# A minibinder against the Spo0A C-terminal domain

This site poses a problem of mixed chemistry: a binder has to cover nonpolar side chains spread over several helices while accommodating the charges and amides around them. The target is a sporulation initiation factor Spo0A C-terminal domain-containing protein from Lachnospiraceae, and the binder is a helical protein of 67 residues. All structures and binding outcomes here are computed, not measured.

Target sequence: MDRKRAKEIIKAIAKREGKDEKVIREEMKEAINTGYMNAGKQEIWVDLFGANHIPDPEEFIMRISSRVKGEYEVRRMIF

Starting binder: SVEERFAEILGALREAVRDGDLNAEQFKIFKEVFEEILEKEGLTEDQKRKVKALLDEIAREAERLDQ

A model of the two together, with the target as the first chain:
């Protein structure tokens, strides 16, 4: 999944919730920051995003999608 | 498996919920994201059902802890 597709997911969430896309992005940023402060020490968080790094909403979606599909493992071998 | 990969990621968030560090409102945002990923990534209905059940369980736990 790339950033363009991740942005489309954010738009879909906004449409489903009946909220402006900007509001959804801010809510996501807040939740992600909280998750970083409380889950950021966990091995899975470092594995997904790197140490001491808070992902933006698009990056969060991209990394989660790639991890659950297994695409990350195959594509890592290429790069 | 896909279910196992979801469970691994969700386990980290569940621990944050149990520690009182994520509230129900914050977890709901993550739940919405995971649900969109499930719908967009071509999972089987059985795979979606299992992951949605785990998402719902964590959300209920977060709501209980908010009280």
């Amino acid at each position: 999944m790339d950033r363009k597709r991740a942005k489309e997911i954010i738009k879909a969430i906004a449409k489903r919730e009946g909220k402006d896309e900007k509001v959804i992005r801010e809510e996501m940023k807040e939740a992600i920051n909280t998750g970083y402060m409380n889950a950021g020490k966990q091995e899975i968080w470092v594995d997904l995003f790197g140490a001491n790094h808070i992902p933006d909403p698009e990056e969060f979606i991209m990394r989660i999608s790639s991890r659950v599909k297994g695409e990350y493992e195959v594509r890592r071998m290429i790069f | 498996s896909v279910e196992e990969r979801f469970a691994e990621i969700l386990g980290a968030l569940r621990e944050a919920v149990r520690d009182g560090d994520l509230n129900a409102e914050q977890f709901k945002i993550f739940k919405e994201v995971f649900e969109e990923i499930l719908e967009k990534e071509g999972l089987t209905e059985d795979q979606k059902r299992k992951v949605k059940a785990l998402l719902d369980e964590i959300a209920r736990e977060a709501e209980r802890l908010d009280q």

Each variant is compared with the parent sequence, meaning the best design so far. Residues belong to the binder unless marked as the target's.

## Helix 2 and the loop that follows it

E41P, in the loop after helix 2, is predicted to bind worse. E41 hydrogen-bonds to target S65 and forms a salt bridge with target K69, and a proline side chain can do neither. The variant cannot be placed reliably on the target, so blaming those lost bonds is an inference. E41 stays.

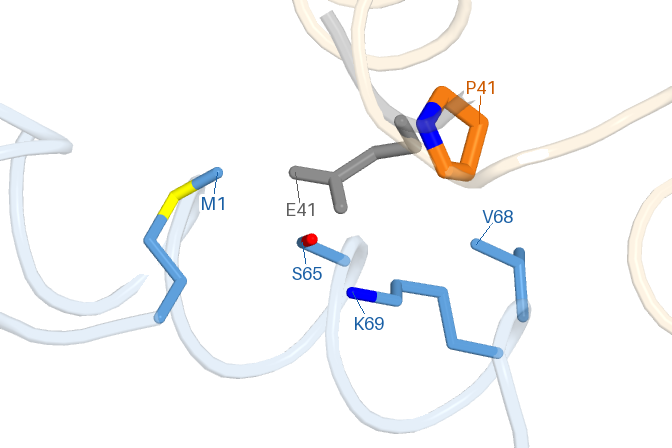
E41P overlaid on the parent pose near target M1, S65, V68 and K69, with the old side chain gray, the new one orange and target residues blue. Here and below, any dashes link polar atoms that lie close in one sampled model; some don't hold up in repeat predictions, and the text doesn't count them.

I29K, E32D and I37E, all in helix 2, are together predicted to be deleterious. In the parent sequence, I29 rests against target E27, M28 and A31, I37 meets target I64 and S65, and E32 lies near the like charge of target E17. Charging two nonpolar contacts while leaving an acid at 32 plausibly hurts, but without a dependable pose or single mutations, the cause remains open. None is kept.

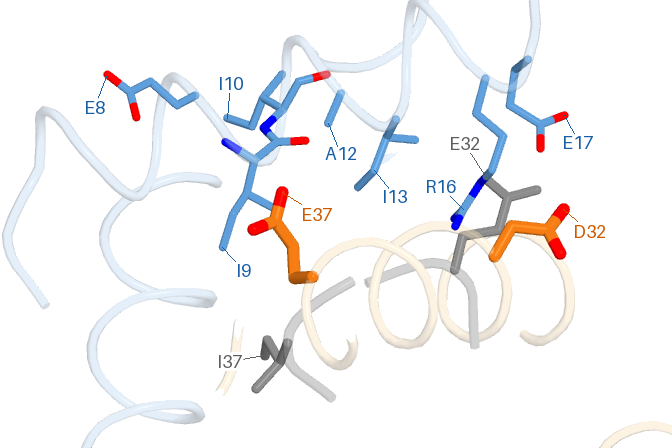
I37E and E32D overlaid on the parent pose, with target residues including I9, I13, R16 and E17.

## Polar margins of the two helices

A16Q, in helix 1, is predicted to bind better. The alanine only grazes target N38, whereas glutamine hydrogen-bonds to target W45 and the backbone of target G35. The longer amide apparently reaches polar partners that a methyl group cannot, outweighing the loss of A12's backbone hydrogen bond to target Q42. A16Q enters the parent sequence.

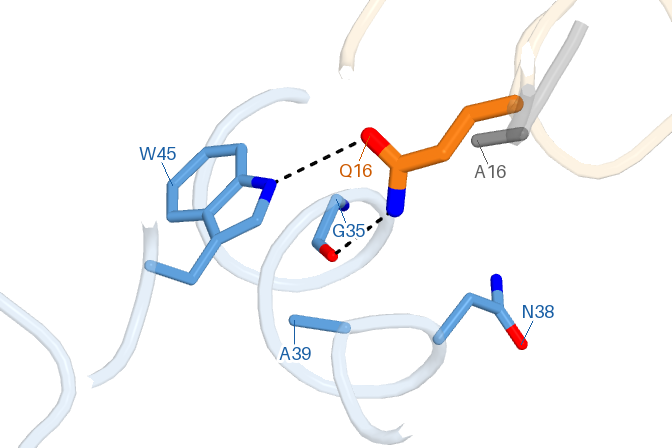
A16Q with target G35, N38, A39 and W45.

For E32L in helix 2, the predicted effect is positive. Leucine keeps the packing against target I13 and E17 without setting one acid beside another, which likely relieves repulsion. The backbone hydrogen bond from position 32 to target R16 disappears, as does E36's packing on that arginine, but E35 gains a salt bridge to it. E32L is carried forward.

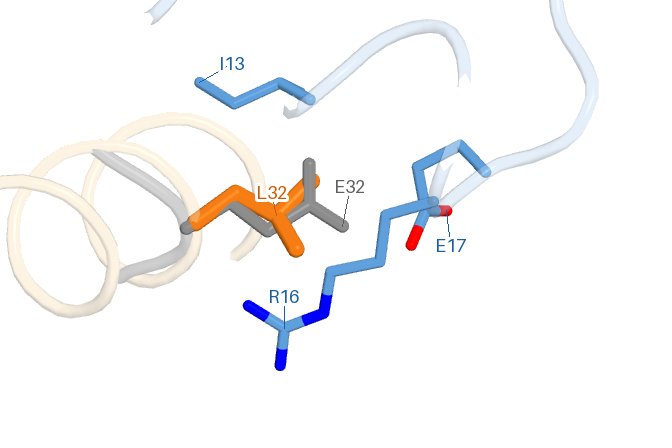
E32L with target I13, R16 and E17.

The helix 2 combination L32F, F34R and E36R is predicted to bind far worse. Beforehand, L32 contacts target I13 and E17, F34 covers target I64, and E36 lies along target I9 and I13 while pairing with target R16. No trustworthy pose emerges afterward. The arginines could put charge on a nonpolar patch and turn a salt bridge into repulsion, though the three effects cannot be separated. The parent sequence stands.

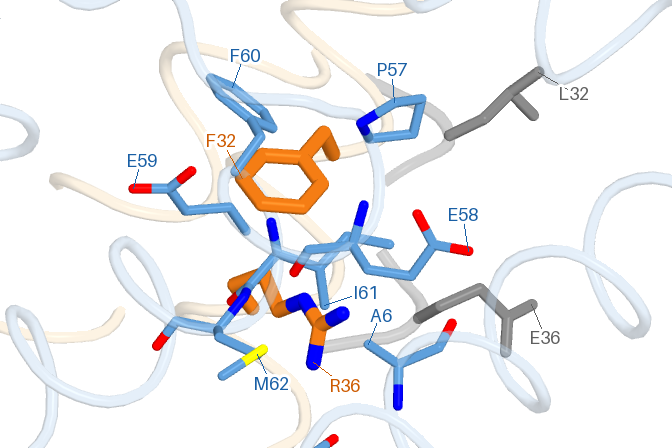
L32F and E36R overlaid on the parent pose, with target residues including A6, F60, I61 and M62.

## The loops and the nonpolar centre

With D21I, E25K and L43Y, the design is predicted to bind far better. In the first loop, I21 still lies against target N38 but lacks the backbone hydrogen bond that D21 makes there. Positions 25 and 43 start without steady contacts; now K25 in helix 2 brushes target E27, and Y43 in the second loop leans on target K69.

Helix 1 also adjusts: L13 meets target W45, and E15 and the A12 backbone hydrogen-bond to target Q42, while some packing on target A39, I44 and V68 is lost. Removing two acids and adding an aromatic contact may both help, but no single mutation can take the credit. All three join the parent sequence.

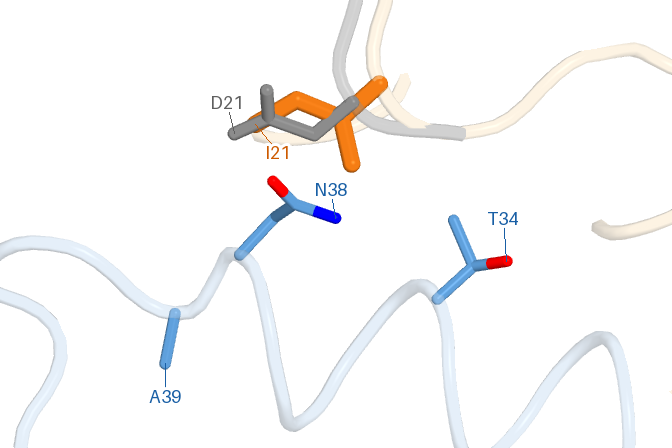
D21I with target T34, N38 and A39.

Q26H, early in helix 2, is predicted to be neutral. Histidine preserves the packing against target A31 and T34 but drops the hydrogen bond to the threonine, suggesting that this bond is dispensable if the space stays filled. Q26 is retained.

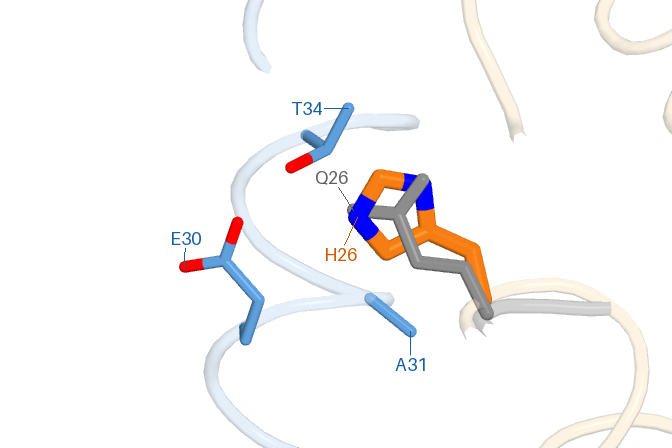
Q26H with target E30, A31 and T34.

The predicted effect of F30L, L54E and E57S together is negative. F30 in helix 2 spans target A31, I32 and F60, and leucine no longer reaches target I32. Positions 54 and 57 in helix 3 have no lasting target contact before or after, although they might affect the binder's fold. This variant alone cannot distinguish those causes, and it is set aside.

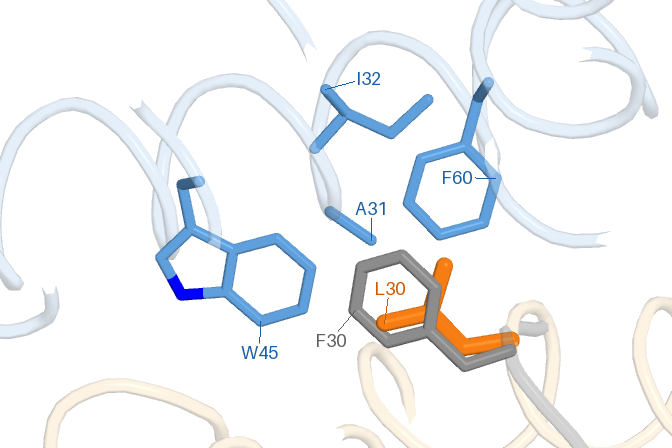
F30L from the triple variant, with target A31, I32, W45 and F60.

L13M in helix 1 is predicted to bind about as well as the parent sequence. Leucine touches target W45, whereas methionine touches target F60, and I9 picks up target L48. Trading one aromatic neighbour for another seems an even exchange, and L13 stays.

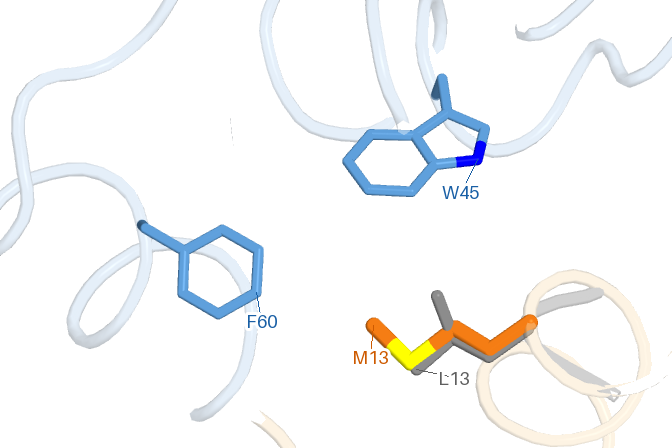
L13M with target W45 and F60.

F30L alone is predicted to be deleterious. Contact with target I32 again disappears, and A12 and E15 lose their hydrogen bonds to target Q42. The mutation is therefore costly even without the helix 3 changes, probably because leucine fills this nonpolar patch less fully than the ring does. F30 is kept.

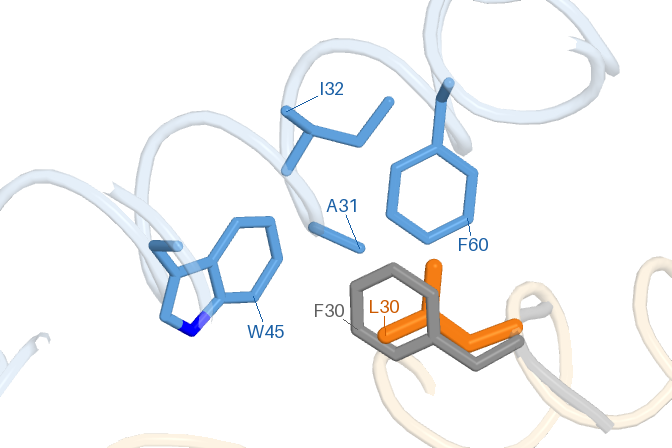
F30L as a single mutation, with target A31, I32, W45 and F60.

## Helix 1 and its surroundings

The variant carrying Q16L, K28N and Y43I is predicted to bind far worse. Q16 hydrogen-bonds to target Q42 and the backbone of target G35 and sits against target W45, while leucine only skims that region. In helix 2, N28 loses the lysine's salt bridge to target E17, and in the loop, I43 loses the tyrosine's contact with target K69. Any of these losses could contribute, and none of the mutations is adopted.

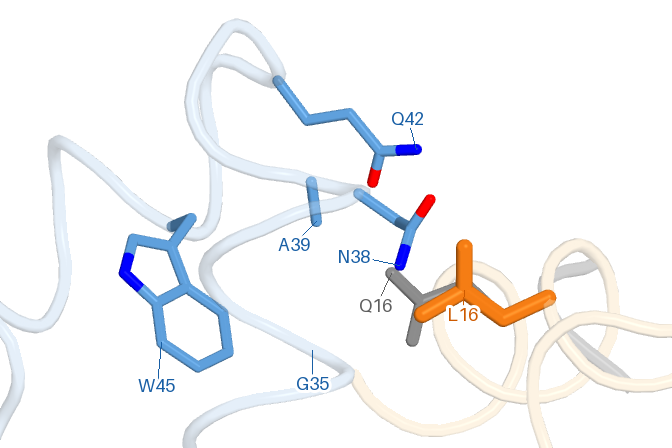
Q16L with target G35, N38, A39, Q42 and W45.

For E15G in helix 1, the predicted effect is neutral. Glycine gives up the hydrogen bond to target Q42, and A12 loses its backbone bond to the same residue. Neighbours may compensate, since A12 now packs against target Q42 and I44, and Q16 bonds to the backbone of target N38. The parent sequence is unchanged.

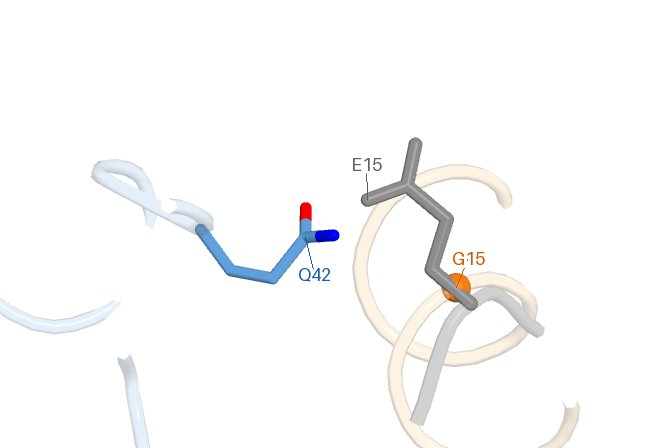
E15G with target Q42.

F6E, near the start of helix 1, is predicted to be strongly deleterious. Both side chains contact target V68; elsewhere, L13 loses target W45, while V33 gains target I61 and Y43 gains target V68. These shifts do not explain so large a drop. A likely cost is stripping water from a carboxylate beside a valine that offers it no polar partner. F6 remains.

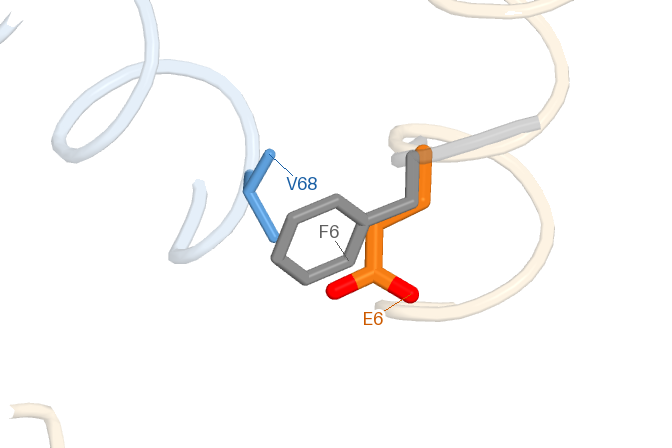
F6E with target V68.

A12S, I21T and K25N are jointly predicted to bind worse. S12 in helix 1 hydrogen-bonds to target Q42 and W45, where alanine offers only a backbone bond to the former. However, E15 loses its bond to target Q42, and Q16 loses its packing on both residues. T21 in the loop still meets target N38, and N25 loses the faint contact with target E27. Serine may disturb its neighbours, but its effect is not isolated. The variant is dropped.

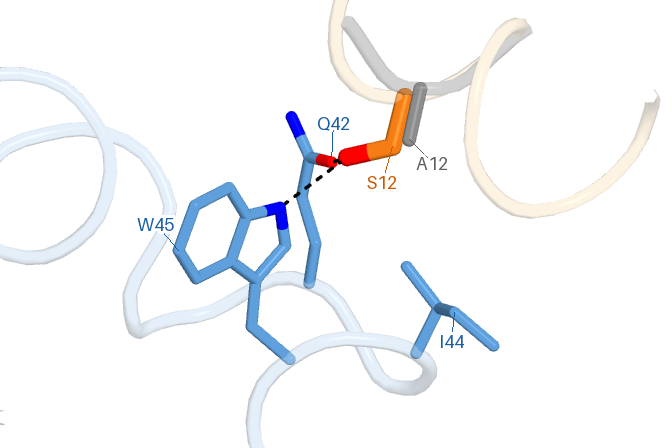
A12S with target Q42, I44 and W45.

E15D is predicted to leave binding about the same. The shorter acid scarcely reaches target Q42 and loses the hydrogen bond. As with glycine, this suggests that the bond from position 15 adds little. E15 stays.

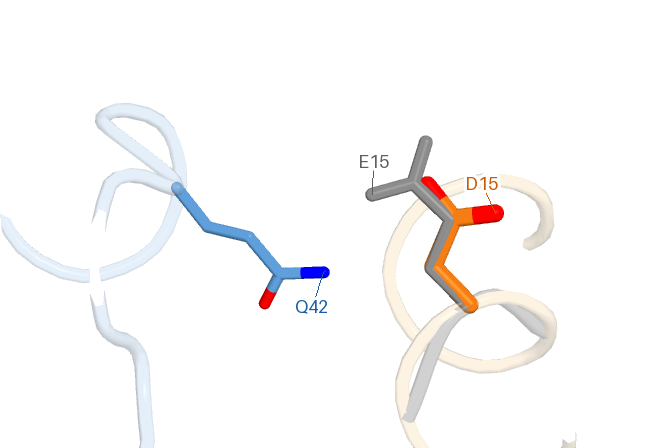
E15D with target Q42.

The charge reversal R5E in helix 1 has a negative predicted effect. Arginine hydrogen-bonds to the backbone of target R67 and V68 and lies against target V68 and G70. Glutamate keeps the valine contact and forms a salt bridge with target R67, but it cannot donate those hydrogen bonds. I9 also loses target R67, and L13 and Q16 lose their packing on target W45. The end of this target helix seems better served by a cationic donor than by a new ion pair, and R5 is retained.

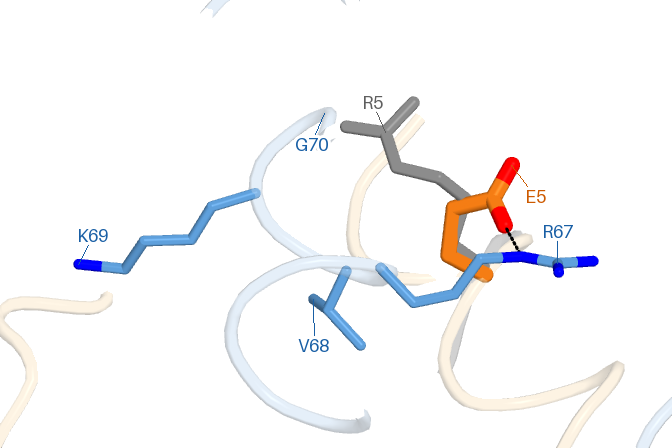
R5E with target R67, V68, K69 and G70.

## The whole interface

The best design overall carries A16Q, D21I, E25K, E32L and L43Y. It is predicted to bind far better than the start, and its interface is modelled with confidence.

Final binder: SVEERFAEILGALREQVRDGILNAKQFKIFKLVFEEILEKEGYTEDQKRKVKALLDEIAREAERLDQ

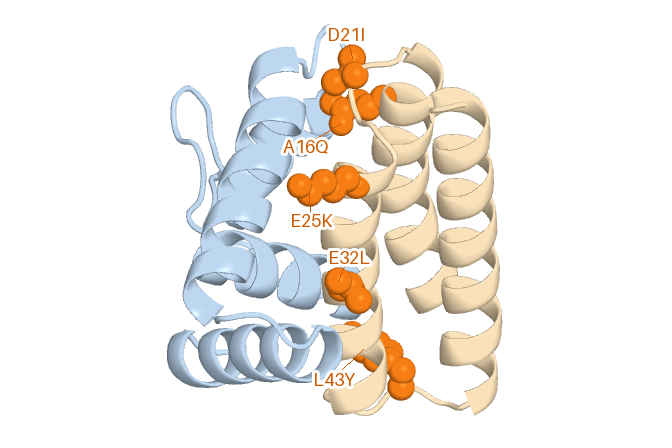
The final complex, with the target pale blue, the binder pale orange and side chains that differ from the start as orange spheres.

The predictions favor a nonpolar centre built from both helices, with F6 on target V68 and the ring of F30 across target A31, I32 and F60. I9, I29, V33, F34 and I37 complete that surface, though none is tested alone. Beside target I13 and E17, position 32 does better with leucine than with glutamate.

Around this centre, they favor polar groups long enough to reach their partners: arginine at 5 for the backbone of target R67 and V68, glutamine at 16 for the backbone of target G35, and glutamate at 41 near target K69. I21, K25 and Y43 are favored as a set, and support for the salt bridges of K28 and E36 comes only from combined mutations. Position 15 tolerates glycine or aspartate, 13 accepts methionine, and 26 accepts histidine.

The predictions argue against an acid at 5 or 6, a leucine in place of the ring at 30, proline at 41, and combinations that put charge on the nonpolar face of helix 2.